The target is an HK97 gp10 family phage protein from Hyphomicrobiales.

Target sequence: MPNVLKVQGLEALNRKLARMPAAAKTQIRAALDSSADEMVSMARTLAPVLEGDLKNSIEKIDGSHELQILVRAGGGAAGLAYIAEYGHGKAAPRPFFWPAYRSLRKRIRSRLTRAINKAAKGAAK

Starting minibinder sequence: MTEEERELLRELIESGKAEYDEEKGLALVFVERRRKGRPPEPRLYIVAGEEALREVLREVIEMRKEEEEEEE

A model of the two together, with the target as the first chain:
């Protein structure tokens, strides 16, 4: 039973996100961008130094929806992200991506909540 | 949301891989793209709104179908 103390006005806000003016969506998009930038920065800080460009393989990518953004590791990095995060053979795991997420998730939630609330107030004008 | 999307979301939340605030319409989804013969790729989706979340869930469902097909 998630949300046993649900607020009706907040449900309406969620539906409004699909119908918001472009300017309001731009506000939310900026918060998504900033959150993704912070995730990239933290993951790069935690990434072990390995052969090749592991840090460079950590990138922010636009999602398929305008209110979606993706951070990933391992693009062209020839498996270095997989070896670091999960280990391989004699190499023990040295995770960096999952810990970056765990350390930032509450801050990301707070940033997005403020942006969504602000965008909803602006849309009401 | 389809039953398949709901089941996946519940699975991810229970394993600590996702957070979803239905009232504010925000979600964080952590997944690993696994393909036979390729390195796993960790991904974090940062999402606002149910429709954007459903697109992520559909993408993960498709990735899992591809993983099953590639095992044969």
């Amino acid at each position: 039973m998630p949300n046993v103390l649900k607020v009706q006005g907040l449900e309406a806000l969620n539906r409004k996100l699909a119908r918001m003016p472009a300017a309001a969506k731009t506000q939310i998009r900026a918060a998504l961008d900033s959150s993704a930038d912070e995730m990239v920065s933290m993951a790069r800080t935690l990434a072990p130094v390995l052969e090749g460009d592991l840090k460079n393989s950590i990138e922010k990518i636009d999602g398929s929806h305008e209110l979606q953004i993706l951070v990933r590791a391992g693009g062209g990095a020839a498996g270095l992200a997989y070896i670091a995060e999960y280990g391989h053979g004699k190499a023990a795991p040295r995770p960096f991506f999952w810990p970056a997420y765990r350390s930032l998730r509450k801050r990301i939630r707070s940033r997005l909540t403020r942006a969504i609330n602000k965008a909803a107030k602006g849309a009401a004008k | 949301m389809t039953e398949e999307e709901r089941e996946l979301l519940r699975e991810l939340i229970e394993s600590g891989k996702a957070e979803y605030d239905e009232e504010k319409g925000l979600a964080l989804v952590f997944v690993e793209r696994r393909r036979k013969g390729r390195p796993p790729e960790p991904r974090l989706y940062i999402v606002a709104g149910e429709e954007a979340l459903r697109e992520v869930l559909r993408e993960v469902i498709e990735m899992r179908k591809e993983e099953e097909e590639e095992e044969e």

Every structure and every effect on binding described here was computed by a predictive model, not measured.

## Variant 1: positions 28 and 49

Changing the binder's leucine 28 to tryptophan and glycine 49 to threonine was predicted to impair binding. On the binder's second strand, Leu28 had rested against target residues Tyr101, Arg105, Ile108 and Arg109. Tryptophan lost Arg105, while the loop threonine reached the target's Leu67. The large ring may have fitted poorly, but neither substitution was tried alone.

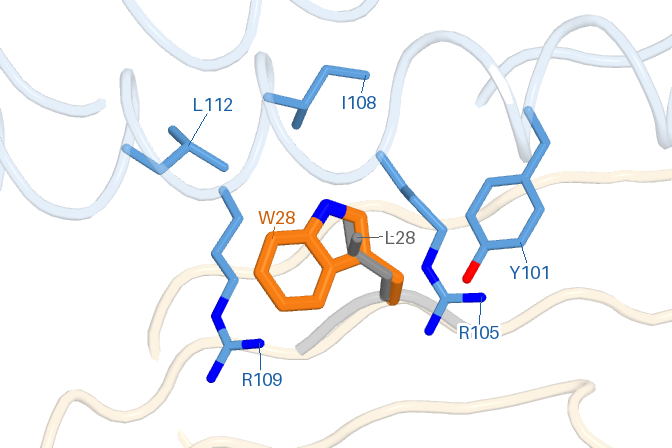
Leucine 28 to tryptophan near target Tyr101, Arg105, Ile108 and Arg109, with the old side chain gray, the new one orange and target residues blue. Only one of the repeated predictions is pictured each time, with dashes for its possible hydrogen bonds; the description keeps to bonds found in a majority of the models.

## Variant 2: positions 45 and 52

Tyrosine 45 to phenylalanine with alanine 52 to threonine gave weaker predicted binding. Phenylalanine kept the contacts with target Gln68 and Leu70. In the binder's second helix, Thr52 stayed against target His65 but exchanged Leu67 for Gln68. Threonine suits helices less well than alanine, making it a plausible source of the loss.

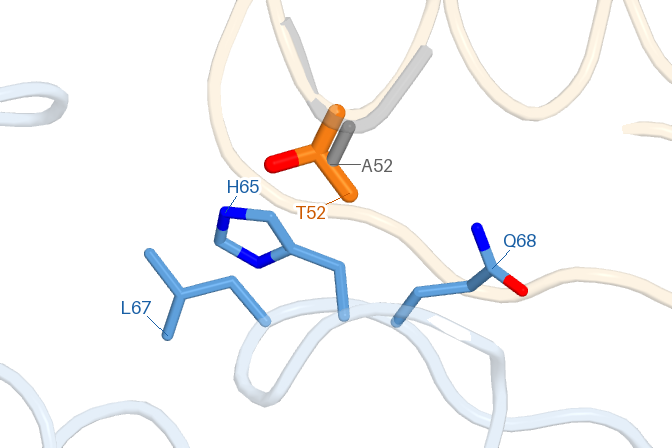
Alanine 52 to threonine beside target His65, Leu67 and Gln68.

## Variant 3: positions 25 and 39

With glycine 25 to asparagine and proline 39 to isoleucine, predicted binding weakened, so the starting design remained the parent. Binder position 25 only grazed the target either way. Isoleucine added target Tyr82 to the proline's contact with Gly79, but the binder's Pro42 no longer nestled against target Ala73. Both substitutions may have disturbed the backbone's preferred shape.

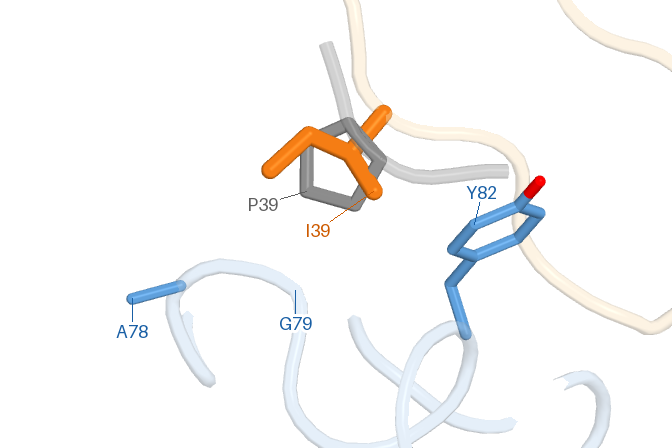
Proline 39 to isoleucine near target Ala78, Gly79 and Tyr82.

## Variant 4: positions 30 and 42

Phenylalanine 30 to tyrosine and proline 42 to leucine were together predicted to improve binding, and this variant became the parent. Tyrosine stayed against target Phe97 and Trp98. On the binder's third strand, Leu42 kept the backbone hydrogen bond to target Ala73 and the contact with Phe97, and also reached Ala81, Tyr82, Glu85 and Tyr86. Removing a proline, which generally suits strands poorly, may have helped, but the tyrosine could also have contributed.

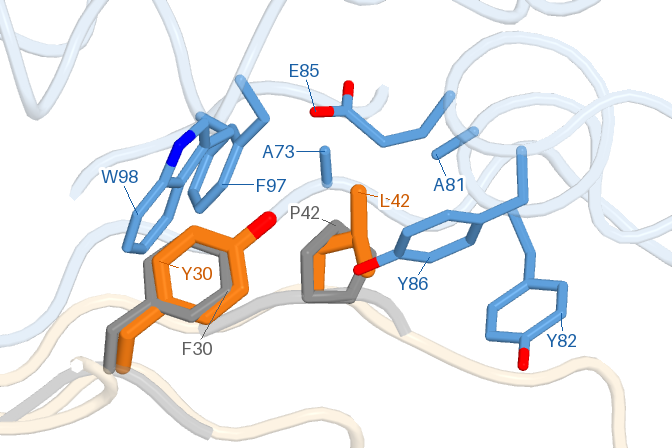
Proline 42 to leucine and phenylalanine 30 to tyrosine among target Ala73, Tyr82, Tyr86, Phe97 and Trp98.

## Variant 5: positions 17, 43 and 55

Lysine 17 to glutamine, arginine 43 to histidine and glutamate 55 to alanine left predicted binding about the same. The lysine had hardly engaged the target. Histidine removed a positive charge beside target Arg72, but binder Glu41 lost its salt bridge to that arginine. Alanine gave up hydrogen bonds to target Ser64 and His65, while binder Glu59 picked up the serine. Gains and losses may have cancelled.

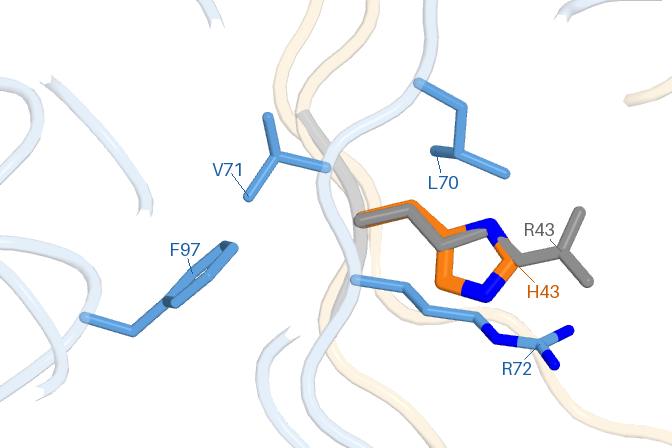
Arginine 43 to histidine beside target Leu70 and Arg72.

## Variant 6: positions 26, 32 and 56

The combination of leucine 26 to lysine, glutamate 32 to glutamine and valine 56 to leucine was predicted to impair binding. Lysine hydrogen-bonded to target Thr113 but brought a charge near the hydrophobic Leu112 and Ile116. Glutamine lost the glutamate's hydrogen bond to target Tyr86, and the new leucine only skimmed target Gln68, where valine had sat closely. Any of these could have mattered.

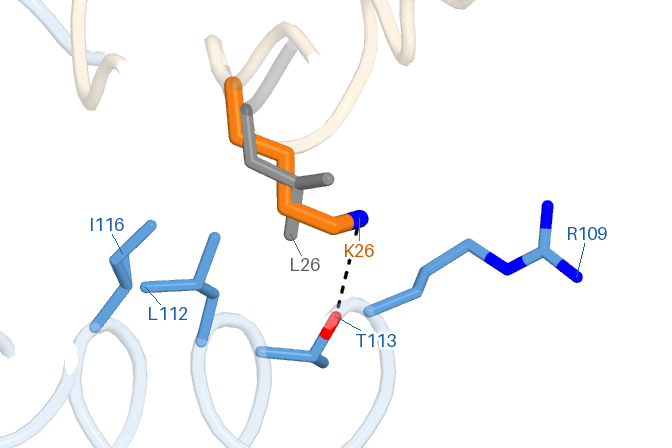
Leucine 26 to lysine near target Arg109, Leu112, Thr113 and Ile116.

## Variant 7: positions 23, 24 and 46

Glutamate 23 to isoleucine, lysine 24 to glutamine and isoleucine 46 to lysine made predicted binding far weaker. The binder's Ile46 had occupied a largely hydrophobic pocket formed by target Leu32, Ser35, Ala36, Ile69 and Ile108. Lysine kept the backbone hydrogen bond to Ile69 but lost the snug fit against that residue and Leu32. Burying a charge is costly and was probably the main problem, although the new glutamine also lost contact with target Asn117.

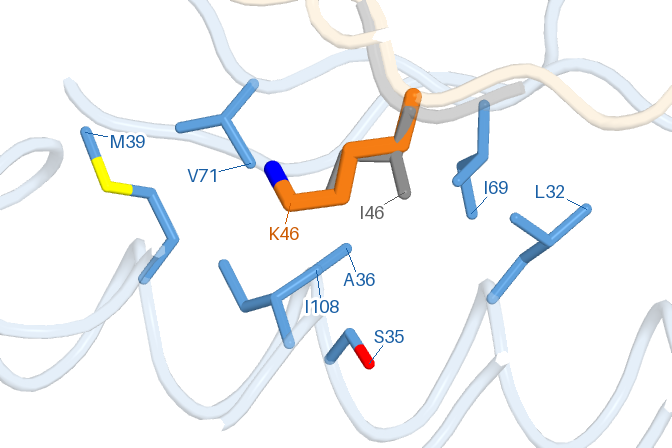
Isoleucine 46 to lysine among target Leu32, Ser35, Ala36, Ile69 and Ile108.

## Variant 8: positions 43 and 55

Arginine 43 to histidine with glutamate 55 to alanine had little effect on predicted binding. As in variant 5, both the like-charge pairing and the salt bridge at target Arg72 disappeared, and binder Glu59 took over the bond to target Ser64. The comparison suggested that lysine and glutamine were interchangeable at binder position 17 in this background.

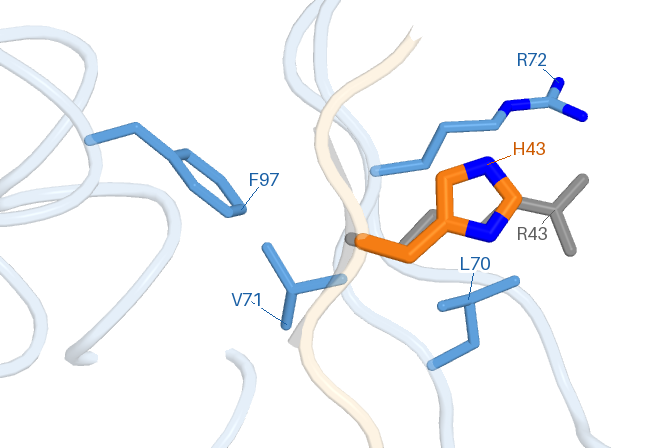
Arginine 43 to histidine with target Leu70, Val71, Arg72 and Phe97.

## Variant 9: positions 24 and 44

Changing lysine 24 to aspartate and leucine 44 to phenylalanine weakened predicted binding. Aspartate hydrogen-bonded to target Thr113 but lost Asn117. Phenylalanine kept the leucine's target neighbours, Met39, Phe97 and Tyr101, and its backbone bond to Val71. The ring may have been an awkward fit, but the contacts did not clearly explain the result.

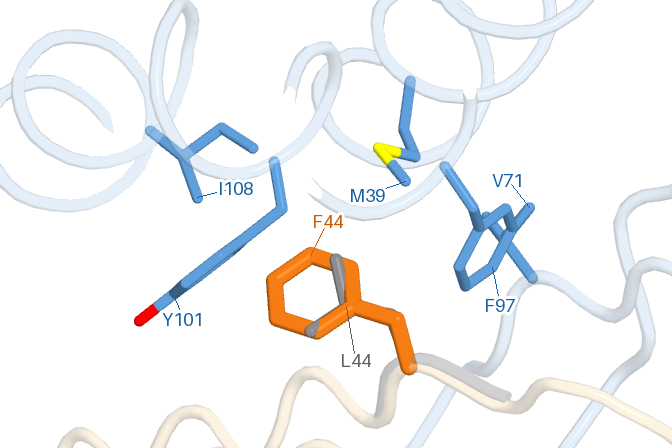
Leucine 44 to phenylalanine among target Met39, Val71, Phe97 and Tyr101.

## Variant 10: positions 42 and 43

With leucine 42 to isoleucine and arginine 43 to histidine, predicted binding roughly matched the parent's. Isoleucine retained target Glu85, Phe97 and the backbone bond to Ala73, while letting go of Ala81, Tyr82 and Tyr86. Histidine stayed against target Leu70 and Arg72. The leucine's wider reach seemed dispensable.

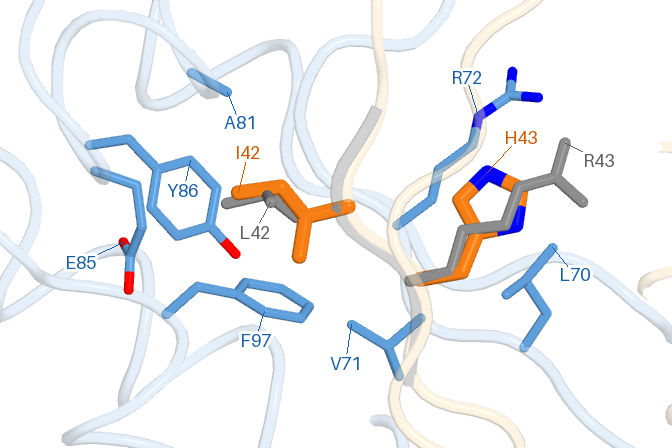
Leucine 42 to isoleucine and arginine 43 to histidine near target Leu70, Arg72, Glu85 and Phe97.

## Variant 11: positions 26, 42 and 47

Leucine 26 to methionine, leucine 42 to glycine and valine 47 to alanine made no clear difference to predicted binding. Methionine kept target Arg109 and Leu112 but lost Thr113 and Ile116, and alanine loosened the contact with target Gln68. Glycine preserved only the backbone bond to target Ala73. This suggested that variant 4 owed more to losing proline or gaining tyrosine than to the leucine side chain.

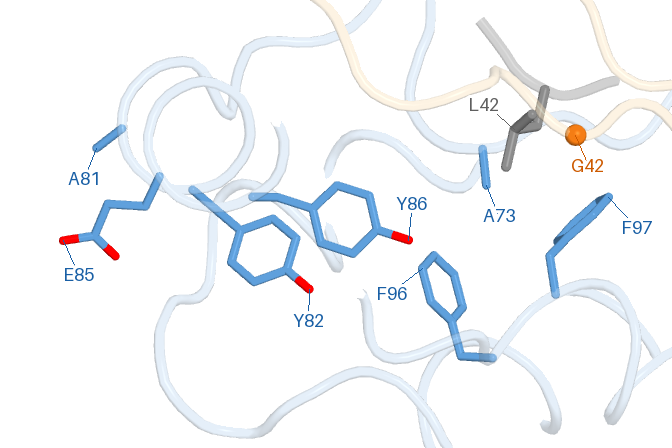
Leucine 42 to glycine near target Ala73, Tyr82, Glu85, Tyr86 and Phe97.

## Variant 12: positions 45 and 48

Pairing tyrosine 45 to leucine with alanine 48 to valine left predicted binding essentially unchanged. Leucine held target Leu70 but lost Gln68. Valine kept the backbone bond to target Leu67 and added hydrophobic contacts with Ile28, Leu67 and Ile116. The extra packing brought no net benefit in this pairing.

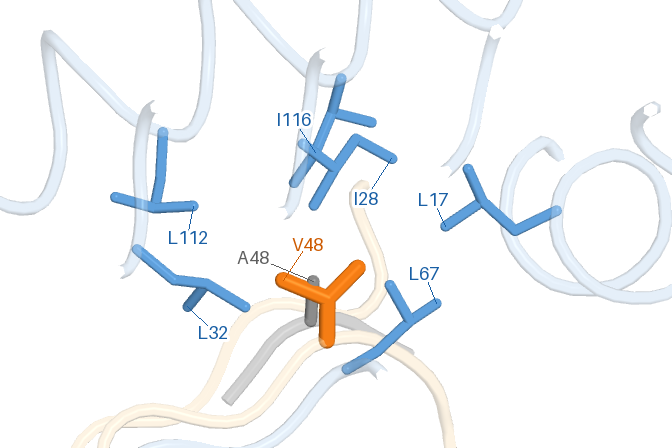
Alanine 48 to valine among target Ile28, Leu67 and Ile116.

## Variant 13: positions 22 and 45

After glutamate 22 to arginine and tyrosine 45 to asparagine, predicted binding held steady. Arginine lost the glutamate's contact with target Lys6. Asparagine replaced the ring's contacts with target Gln68 and Leu70 with a hydrogen bond to Gln68, so binder position 45 apparently did not need to be aromatic.

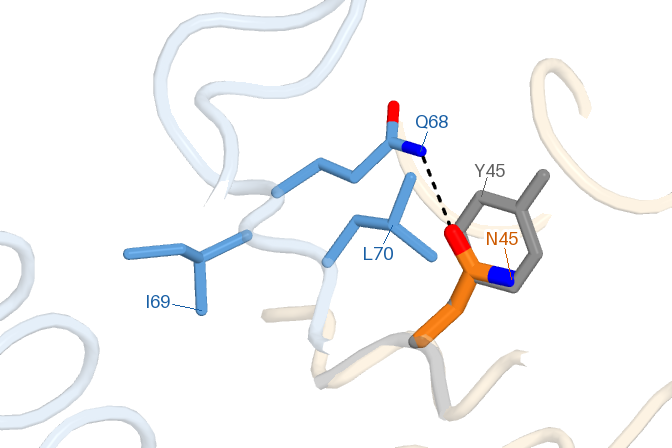
Tyrosine 45 to asparagine beside target Gln68, Ile69 and Leu70.

## Variant 14: positions 22, 43 and 45

Glutamate 22 to proline, arginine 43 to histidine and tyrosine 45 to phenylalanine were predicted to leave binding much as it was. Proline lost target Lys6, and binder Glu41 lost its salt bridge to target Arg72. Histidine and phenylalanine kept their predecessors' neighbours. The tolerance of phenylalanine here pointed toward the threonine as the trouble in variant 2.

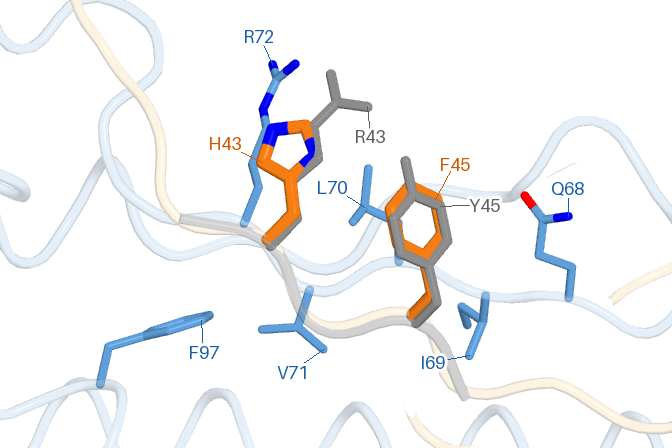
Arginine 43 to histidine and tyrosine 45 to phenylalanine along target Gln68, Leu70 and Arg72.

## Variant 15: positions 22 and 55

Glutamate 22 to aspartate with glutamate 55 to valine scarcely moved predicted binding. The shorter aspartate only brushed target Lys6, and valine gave up the hydrogen bonds to target Ser64 and the His65 backbone. As with alanine earlier, those bonds seemed expendable, perhaps because water could replace them.

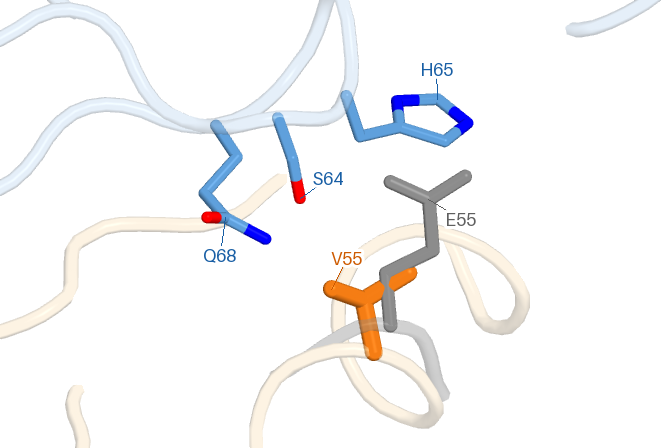
Glutamate 55 to valine near target Ser64, His65 and Gln68.

## Variant 16: positions 30 and 44

Tyrosine 30 to alanine and leucine 44 to methionine were predicted to impair binding. Alanine touched target Trp98 and Tyr101 but no longer reached Phe97, while methionine retained all the leucine's partners. Removing a ring from this aromatic patch was a plausible cause, though the more flexible methionine may have shared the blame.

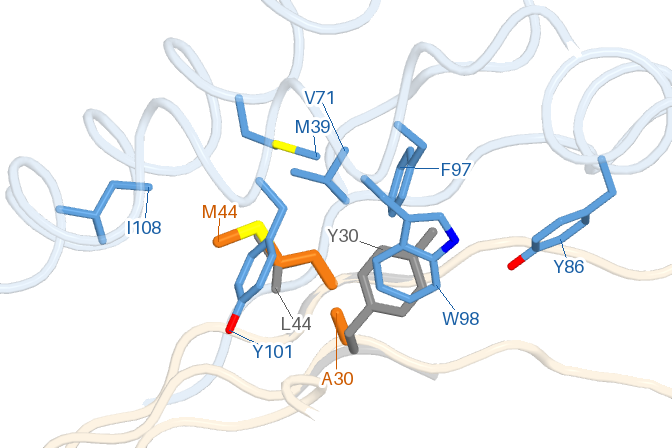
Leucine 44 to methionine and tyrosine 30 to alanine among target Met39, Phe97, Trp98 and Tyr101.

## Variant 17: positions 21 and 42

Aspartate 21 to tyrosine with leucine 42 to valine gave predicted binding similar to the parent's, though in a different pose. Tyrosine reached target Thr113 and Ile116, where aspartate had made no lasting contact. Valine's backbone bonded to target Val71 instead of Ala73, and its side chain met Phe97, Trp98 and Tyr101. These new contacts may have reflected the shifted pose as much as local fit.

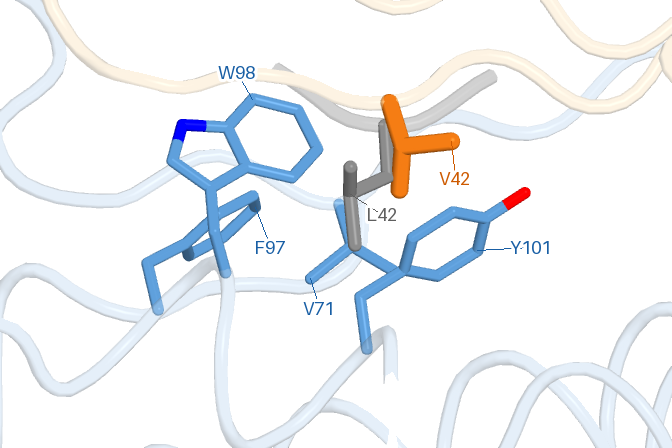
Leucine 42 to valine near target Val71, Phe97, Trp98 and Tyr101, with the old binder laid onto the new pose.

## Variant 18: positions 17, 19 and 43

Lysine 17 to glutamine, glutamate 19 to valine and arginine 43 to histidine gave stronger predicted binding, and all were kept. Valine gave up salt bridges to target Arg105 and Arg109 and a hydrogen bond to Tyr101, resting against Arg109 instead. The binder's backbone at Gly16 and Gln17 now hydrogen-bonded to target Arg105 and Tyr101, respectively. Histidine again removed the like charge beside target Arg72.

Because the glutamine and histidine had appeared in neutral variants, valine was the likeliest contributor, perhaps by letting the neighbouring loop settle closer. It was never tried alone, however.

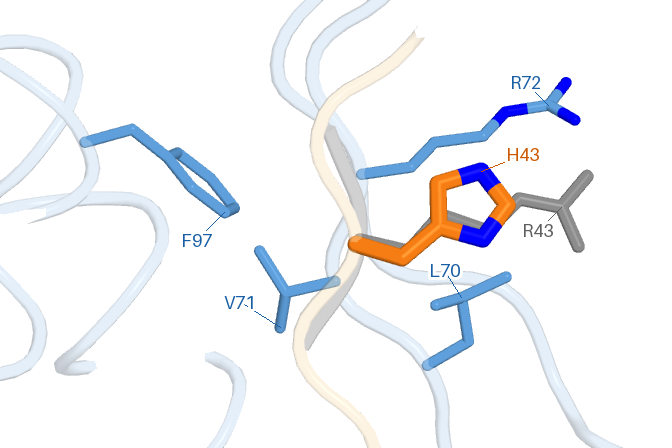
Arginine 43 to histidine alongside target Leu70, Val71 and Arg72.

## What the predictions favor

Variant 18 was the best design overall, carrying Tyr30 and Leu42 from variant 4 along with Gln17, Val19 and His43.

Final sequence: MTEEERELLRELIESGQAVYDEEKGLALVYVERRRKGRPPELHLYIVAGEEALREVLREVIEMRKEEEEEEE

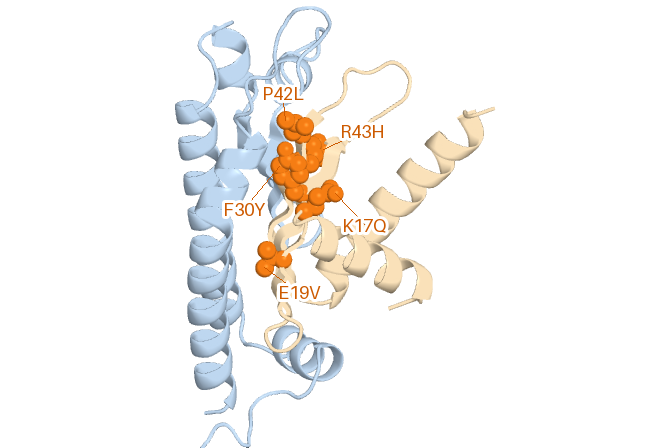
The final complex, with the target pale blue, the binder pale orange and side chains that differ from the start as orange spheres.

The predictions favored a binder strand paired with the target's own, with backbone hydrogen bonds from binder positions 42, 44, 46 and 48 to target Ala73, Val71, Ile69 and Leu67. Along it, the preferred side chains were isoleucine at 46 in the hydrophobic pocket and leucine at 44. Positions 42, 43 and 45 accepted varied replacements, as did 22 and 55 elsewhere in the binder.

On the neighbouring binder strand, the better designs had a hydrophobic residue at 26, leucine at 28, an aromatic ring at 30 against target Phe97 and Trp98, and glutamate at 32 bonded to target Tyr86. Valine at binder position 19 suited the best design despite the salt bridges it removed.

Above all, the predictions argued against a charge at binder position 46. They also cautioned against lysine at 26, bulky rings at 28 or 44, alanine at 30 and threonine at 52, although each of these was tried only alongside other substitutions.